Designing a minibinder against an allene oxide cyclase barrel-like protein

The target was an allene oxide cyclase barrel-like domain-containing protein from Actinomycetes.

Target sequence: MSQHPSGLIIIGPLTEVTTELKLGDGVLGAPKVGDYGTYQDDLIDADEKKIGEVFGRAEGVYQRPSDGHLFSWYVEDITLPDGTATYEGPLDVTAAQSSVLLRFPIVGTGGRYEGLLGIREARVLNPKLYVDVRFVFFPEV

Starting binder: MKIEIIKDDDGYTFAIVYADDDDDGSAPFSFKIPKEYANVDDEDFLKEVVLDEFLKLYRRLRQ

Structure prediction before any mutation:
Amino acid sequence: MSQHPSGLIIIGPLTEVTTELKLGDGVLGAPKVGDYGTYQDDLIDADEKKIGEVFGRAEGVYQRPSDGHLFSWYVEDITLPDGTATYEGPLDVTAAQSSVLLRFPIVGTGGRYEGLLGIREARVLNPKLYVDVRFVFFPEV
Amino acid sequence: MKIEIIKDDDGYTFAIVYADDDDDGSAPFSFKIPKEYANVDDEDFLKEVVLDEFLKLYRRLRQ
């Protein structure tokens, strides 16, 4: 019998709902290079309780010539019940619009997760709604 | 597996890793290139750095 099949620390699945969004000249759902926005999302558990939040910003930085996919640079500060984490890096926004599973490297910045590497997962159903949201942290070995 | 390295006019450098087993509907992993490597012109070296990071995270995710 395995005591802990993966040894991972997993928070989720959650629903993530944008509750504030500030866009410059950009159009929601049709971002382009140079578009910039900030947002606040609530993290909602299966009992419909808010258990955390994400504060983030994104800027369109690259439109790939071969297929037109737009990539944005994201910076996120993530608050969870037992600690905090951050993400900084690219996201293929065009691919995200097809509701594929997205996976992002994260780093714990406080509490139970401080110093741990991890993965944030999400699916975008629309620009203000994410589902199948998980935060996975790798314990120290 | 395929790795694509991207550098834009603002100096952002990042990578996309296309894993061979993405049949589960997952997007490719996207990685920031660490700042200590941002001015490296050797694309094969950058791909090795990204591959090491991808394998580290991917193996631990699957354990």

All structures and binding changes here were predicted by computer rather than measured in the lab.

Round 1 applied Glu4Phe + Tyr12Phe + Phe14Val + Lys32Arg to the starting binder, the first template. Glu4 and Lys32 formed salt bridges with the target's Arg64 and Glu88, while Tyr12 and Phe14 lay against a patch around its Trp73. Predicted affinity decreased sharply. The variant could not be placed reliably, but losing a charge pair and shrinking a central aromatic residue were plausible costs.

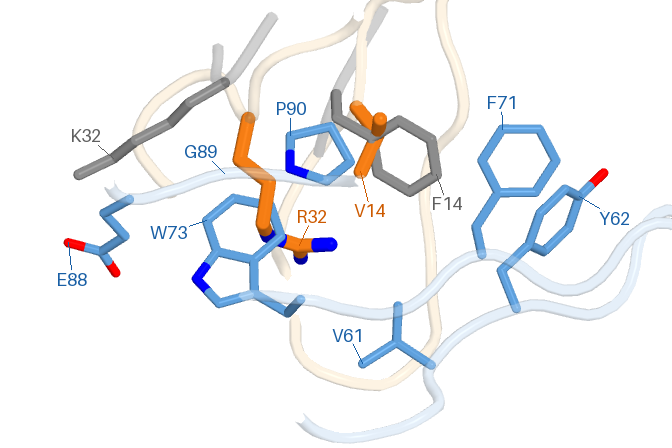
Phe14Val and Lys32Arg, overlaid on the template's pose near target Trp73 and Glu88, with old side chains gray, new ones orange and target residues blue. Here and below, any dashes link polar atoms that lie close in one sampled model; the text goes by what most predictions agree on, which may be fewer bonds.

Round 2 tested Asp8Asn + Asp24Glu + Phe29Leu + Leu57Ile. The aspartates only grazed the target, Phe29 touched its Arg103 and Ile119, and Leu57 its Pro105, Leu117, Ile119 and Phe138. The set was predicted to be neutral, and the template stayed. New hydrogen bonds from Asn8 and Tyr12 perhaps offset reduced packing at 29 and 57 and the loss of Glu4's salt bridge.

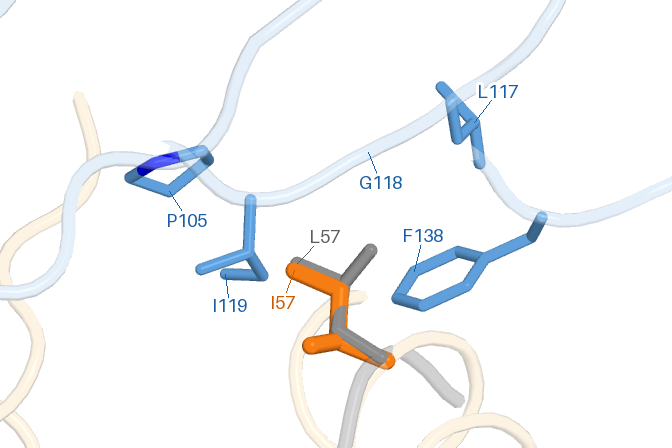
Leu57Ile beside target Pro105, Leu117, Ile119 and Phe138.

In round 3, Tyr12Val + Gly25Arg + Phe29Tyr changed a noncontacting glycine and the rings resting on target Val61 and Trp73 (Tyr12) and Arg103 and Ile119 (Phe29). This was predicted to be strongly deleterious. No dependable pose emerged, though valine may have been too short to replace tyrosine.

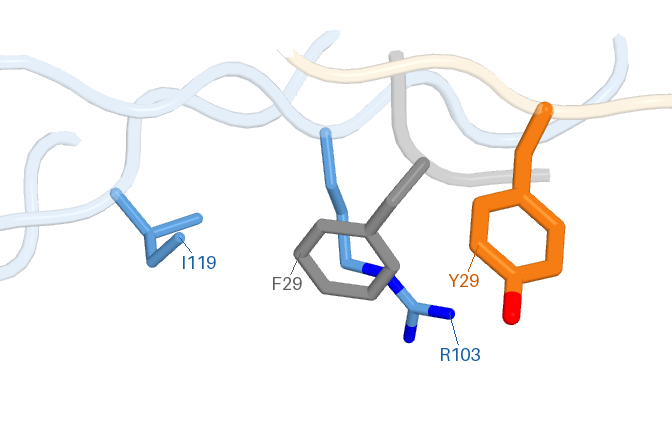
Phe29Tyr, overlaid on the template's pose near target Arg103 and Ile119.

Round 4 combined Thr13Trp + Gly25Met + Ser30Leu + Arg60His. Thr13 brushed the target's Trp73, Ser30 sat against its Pro90, and Arg60 lay on its Phe138 while hydrogen-bonding to the Pro139 backbone. Predicted affinity decreased, and the pose was too uncertain to show why.

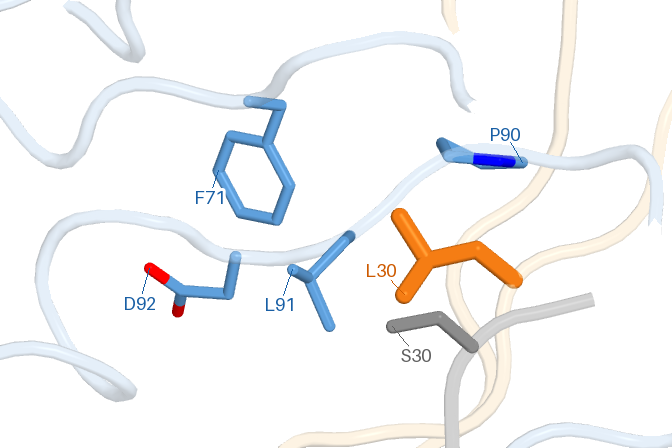
Ser30Leu near target Phe71, Pro90 and Leu91.

Round 5 tried Ile6Leu + Ser30Leu + Leu61Glu, at residues touching the target's Tyr62, Pro90 and Phe138, respectively. A large decrease in affinity was predicted, with no reliable pose. Leucine may have crowded serine's site, and glutamate would be a poor partner for a phenyl ring.

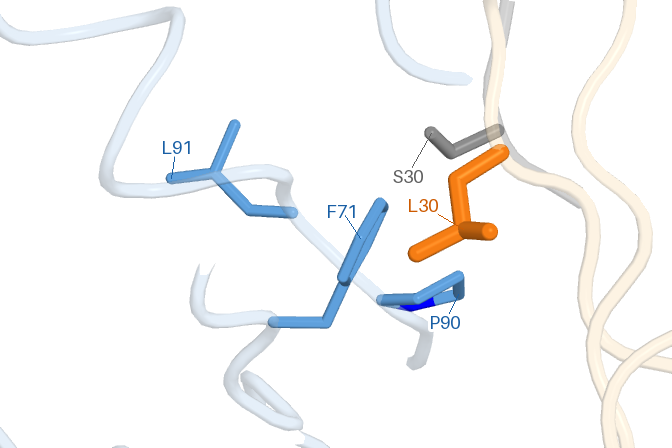
Ser30Leu, overlaid on the template's pose near target Pro90 and Leu91.

Round 6 paired Ser26Trp + Arg60Tyr. Ser26 had no lasting contact, whereas Arg60 held the target's Phe138 and Pro139. The pair was predicted to be deleterious. Although the pose was uncertain, tyrosine might not reproduce the hydrogen bond of arginine's flexible side chain.

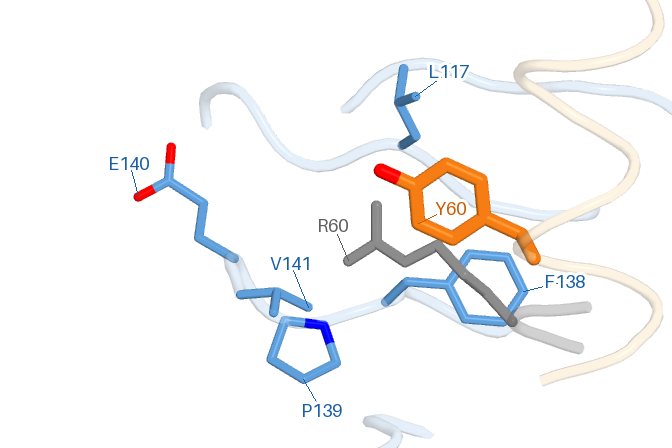
Arg60Tyr near target Phe138 and Pro139.

Round 7 introduced Ile6Leu + Tyr12Ile + Phe14Met + Phe31Tyr. The first three residues covered target Val61, Tyr62, Phe71, Trp73 and Pro90, and Phe31 met its Pro105. Predicted affinity fell. No trustworthy pose resulted, but removing two rings from an aromatic surface may have contributed.

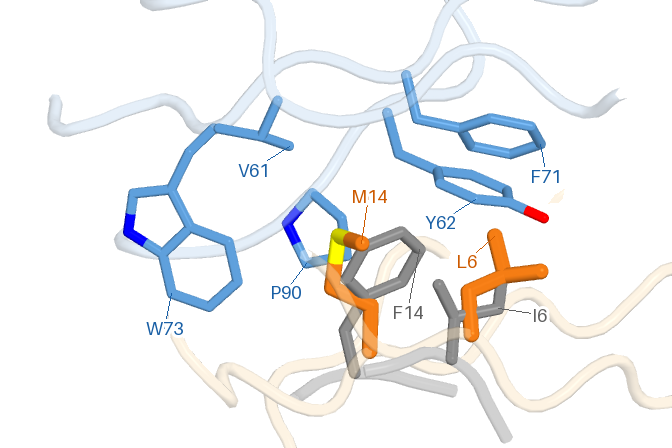
Phe14Met and Ile6Leu near target Tyr62, Phe71 and Trp73.

Round 8 made Ile6Tyr + Asp8Ser + Ser26Asp + Phe29Trp. Ile6 touched the target's Tyr62, Asp8 skimmed its Val61, Ser26 was free, and Phe29 met its Arg103 and Ile119. Predicted affinity increased greatly, and this became the template. Tyr6 added packing against target Phe71 and Arg64 and a hydrogen bond to the latter, Ser8 settled against Val61, and Trp29 kept the old partners. Binder Tyr12 also gained a hydrogen bond to target Glu59. Broader coverage probably helped, though no single mutation could be credited.

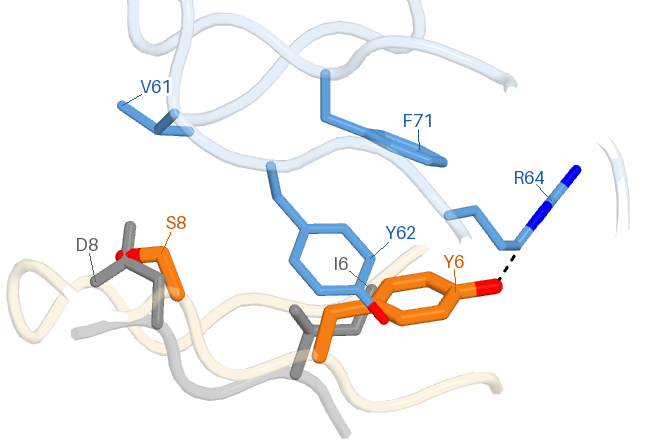
Ile6Tyr and Asp8Ser beside target Val61, Tyr62, Arg64 and Phe71.

In round 9, Tyr6Ile + Lys7Arg + Leu57Phe altered the new tyrosine, a lysine grazing target Tyr62, and the leucine near target Phe138. The predicted effect was neutral, so the template stood. Ile6 retained only target Tyr62, while Phe57 added Gly118 and binder residues 26 and 27 engaged target Arg103. Either gains balanced losses, or Tyr6 mattered less than its contacts suggested.

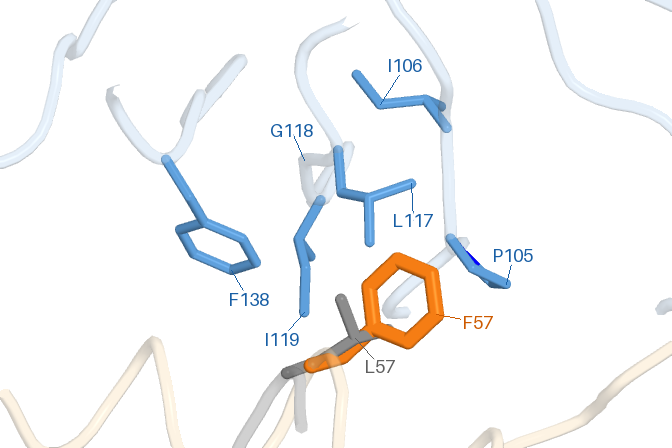
Leu57Phe beside target Pro105, Gly118, Ile119 and Phe138.

Round 10 tested Asp10Lys + Pro28Ile. Asp10 sat near the like-charged target Glu59, and Pro28 touched target Val100 and shared a backbone hydrogen bond with Arg103. The pair was predicted to be beneficial and was carried forward. Lys10 turned a likely repulsion into a salt bridge. Ile28 reached target Ala95 and Leu102 and added a backbone hydrogen bond with Leu101, plausibly because it has the amide hydrogen that proline lacks. Either change could explain the gain.

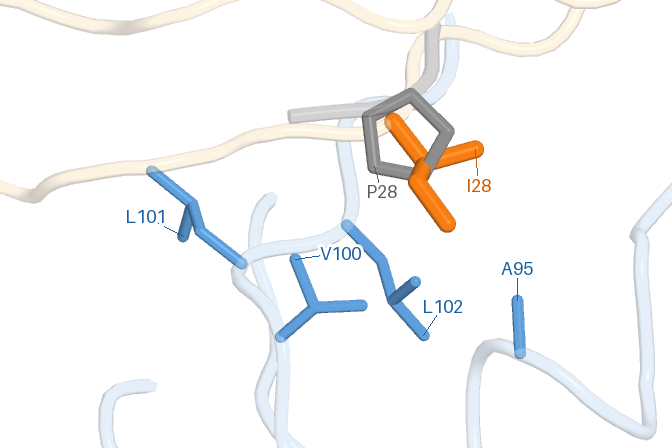
Pro28Ile beside target Ala95, Val100, Leu101 and Leu102.

Round 11 brought Thr13Val + Ala27Val + Lys56Tyr. Thr13 grazed target Trp73, Ala27 rested on target Leu101, and Lys56 had no steady partner. Predicted affinity increased, making this the template. Val27 also reached target Arg103, and binder Asp26 gained a backbone hydrogen bond with target Leu101, while Val13 and Tyr56 made only glancing contacts. Valine favors strands, so it may have steadied the pairing between the proteins.

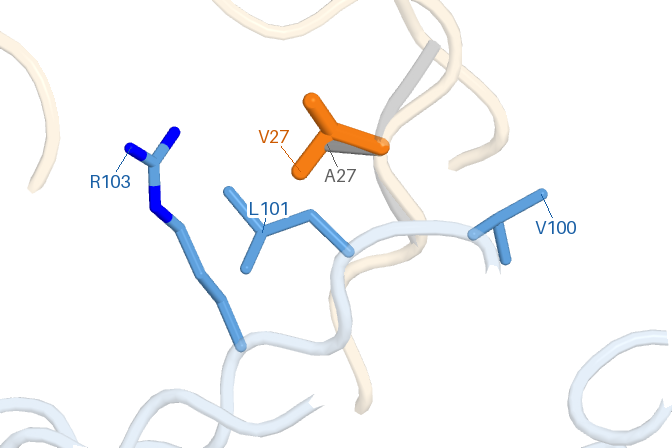
Ala27Val beside target Val100, Leu101 and Arg103.

Round 12 tried Phe14Leu + Asp26Thr + Tyr56His. Phe14 now spanned the target's Val61, Phe71, Trp73 and Pro90, Asp26 paired with its Leu101, and Tyr56 brushed its Leu117. The prediction was strongly deleterious. Leu14 lost Val61 and Phe71, Thr26 lost the backbone bond, and binder Asp24 lost a salt bridge to target Arg103, suggesting that two regions had loosened.

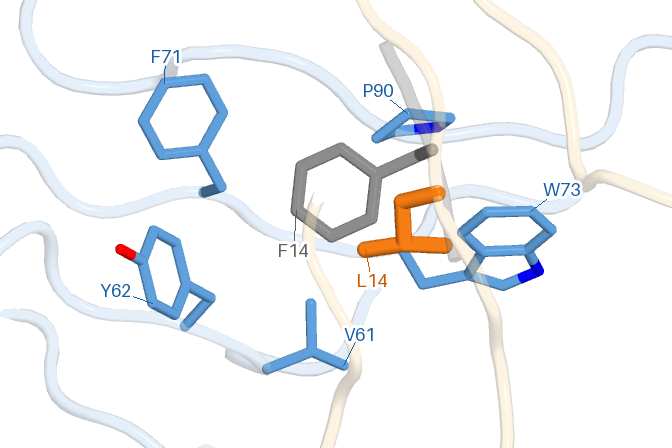
Phe14Leu beside target Val61, Phe71, Trp73 and Pro90.

Round 13 applied Arg60Met + Leu61Gly to helix residues that both touched target Phe138, with Leu61 also reaching Arg103 and Val136. Affinity was predicted to decrease. Met60 kept the packing but lost the hydrogen bond to target Pro139, and Gly61 retained little contact. Glycine may also have destabilized the helix.

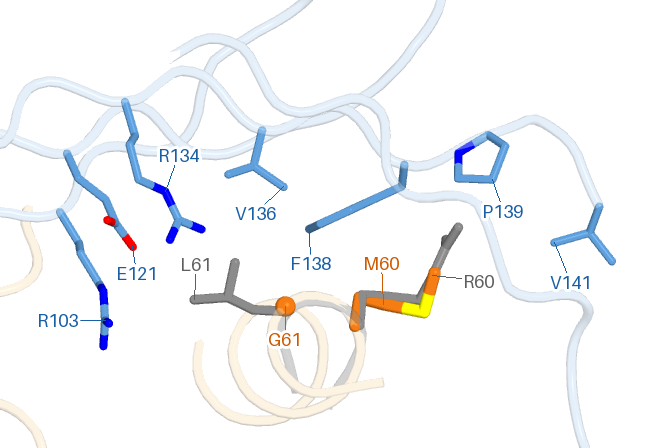
Leu61Gly and Arg60Met near target Val136, Phe138 and Pro139.

In round 14, Ala15Gly + Glu43Asp changed one residue that just reached target Pro90 and another outside the interface. This was predicted to be neutral and was not kept. Contacts were unchanged, as suited such peripheral positions.

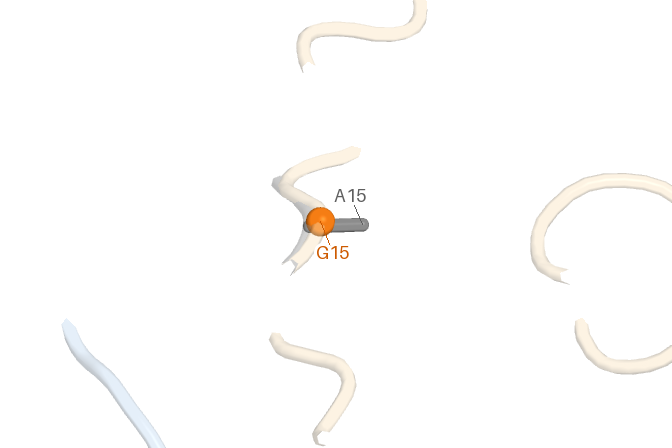
Ala15Gly, with no target residue close enough to draw.

Round 15 combined Tyr12Met + Ile16Val + Asp24Gly + Phe31Tyr. Tyr12 hydrogen-bonded to the target's Glu59, Ile16 touched its Phe71 and Pro90, Asp24 engaged its Leu101, Arg103 and Arg123, and Phe31 met its Pro105. Predicted affinity dropped steeply. Met12 still packed but lost the hydrogen bond, Val16 missed Pro90, and Gly24 lost every partner, while Tyr31 kept its contact. The lost polar interactions probably contributed.

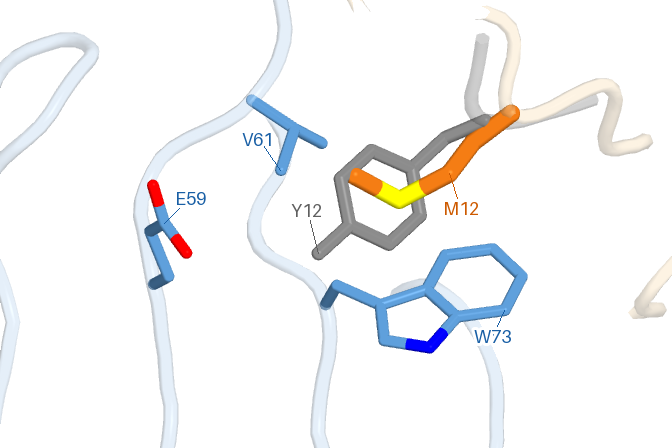
Tyr12Met beside target Glu59, Val61 and Trp73.

Round 16 tested Lys10Leu + Tyr18Phe + Asp24Ser + Trp29Arg. Lys10 and Asp24 formed salt bridges with the target's Glu59 and Arg103, Tyr18 hydrogen-bonded to its Arg64 and Asp92, and Trp29 lay on its Arg103 and Ile119. These were predicted to be highly deleterious together. The pose was unreliable, but the mutations removed three polar groups and probably put a positive charge beside Arg103.

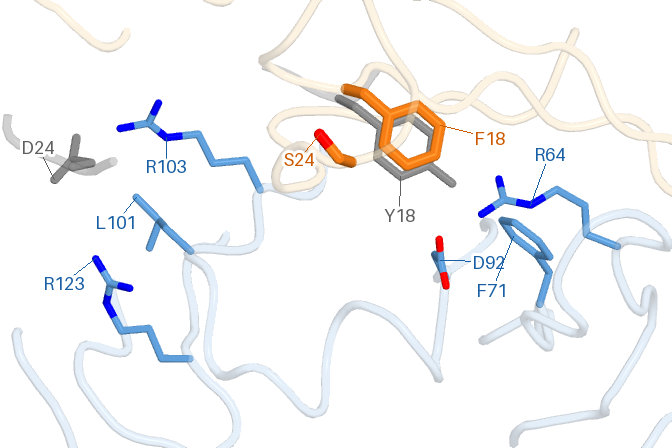
Tyr18Phe and Asp24Ser, overlaid on the template's pose near target Arg64, Asp92 and Arg103.

Round 17 introduced Lys7Glu + Ala15Thr + Trp29Tyr + Lys32Phe. Lys7 and Ala15 were marginal contacts, Trp29 covered target Arg103 and Ile119, and Lys32 lay on target Trp73 while pairing with Glu88. Predicted affinity decreased markedly, without a dependable pose. Phenylalanine could not keep that salt bridge, and both variants carrying Tyr29 had now fared poorly, though always with other mutations.

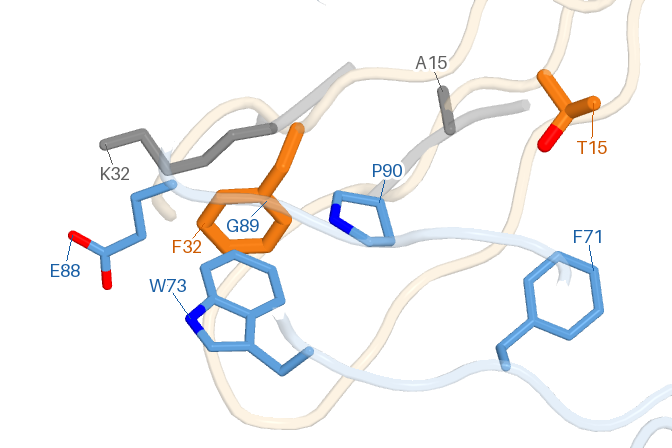
Lys32Phe and Ala15Thr near target Trp73, Glu88 and Pro90.

Round 18 paired Phe14Val + Val27Tyr. Phe14 filled the patch around target Trp73, and Val27 touched target Leu101 and Arg103. A large loss of affinity was predicted. Val14 only skimmed target Pro90, Tyr27 lost Arg103, and binder Tyr6 and Tyr12 lost their hydrogen bonds. Valine was probably too small to hold this region in place.

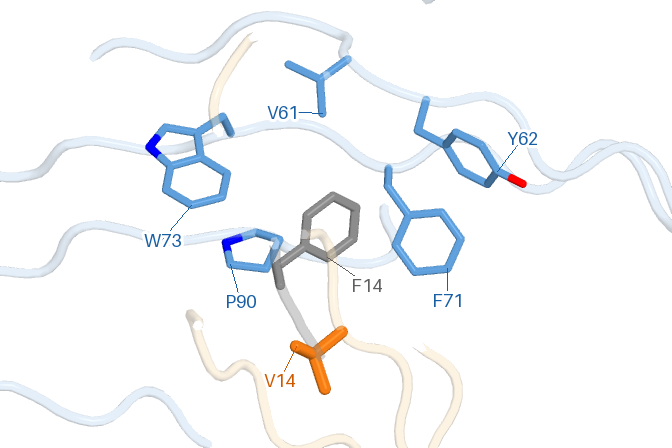
Phe14Val near target Val61, Phe71, Trp73 and Pro90.

The best design was the round 11 template, carrying the mutations of rounds 8, 10 and 11. Its interface was modelled with confidence, and its predicted affinity was far above that of the start.

Final binder: MKIEIYKSDKGYVFAIVYADDDDDGDVIWSFKIPKEYANVDDEDFLKEVVLDEFLYLYRRLRQ

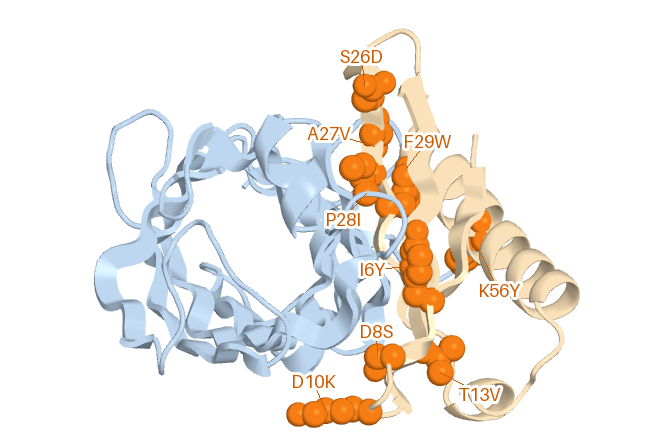
The final complex, with the target pale blue, the binder pale orange and side chains that differ from the start as orange spheres.

Mutations always came in groups, so preferences at single positions remain inferences. The predictions favor aromatic residues at binder positions 12 and 14, and possibly 6, over the target's Val61, Phe71 and Trp73. They favor a strand through binder positions 26 to 30 that pairs with target Leu101 and Arg103, with valine at 27, isoleucine at 28, tryptophan at 29 and a small residue at 30. On the binder's helix, they favor hydrophobic residues at 57 and 61, and Arg60, around target Phe138. They also favor matched polar partners: binder Lys10 and Tyr12 for target Glu59, Tyr18 for Arg64 and Asp92, Asp24 for Arg103, and Lys32 for Glu88. They weigh against shrinking binder Phe14, replacing Leu61 with glycine or an acid, stripping away those polar groups, and placing like charges beside the target's Glu59 or Arg103.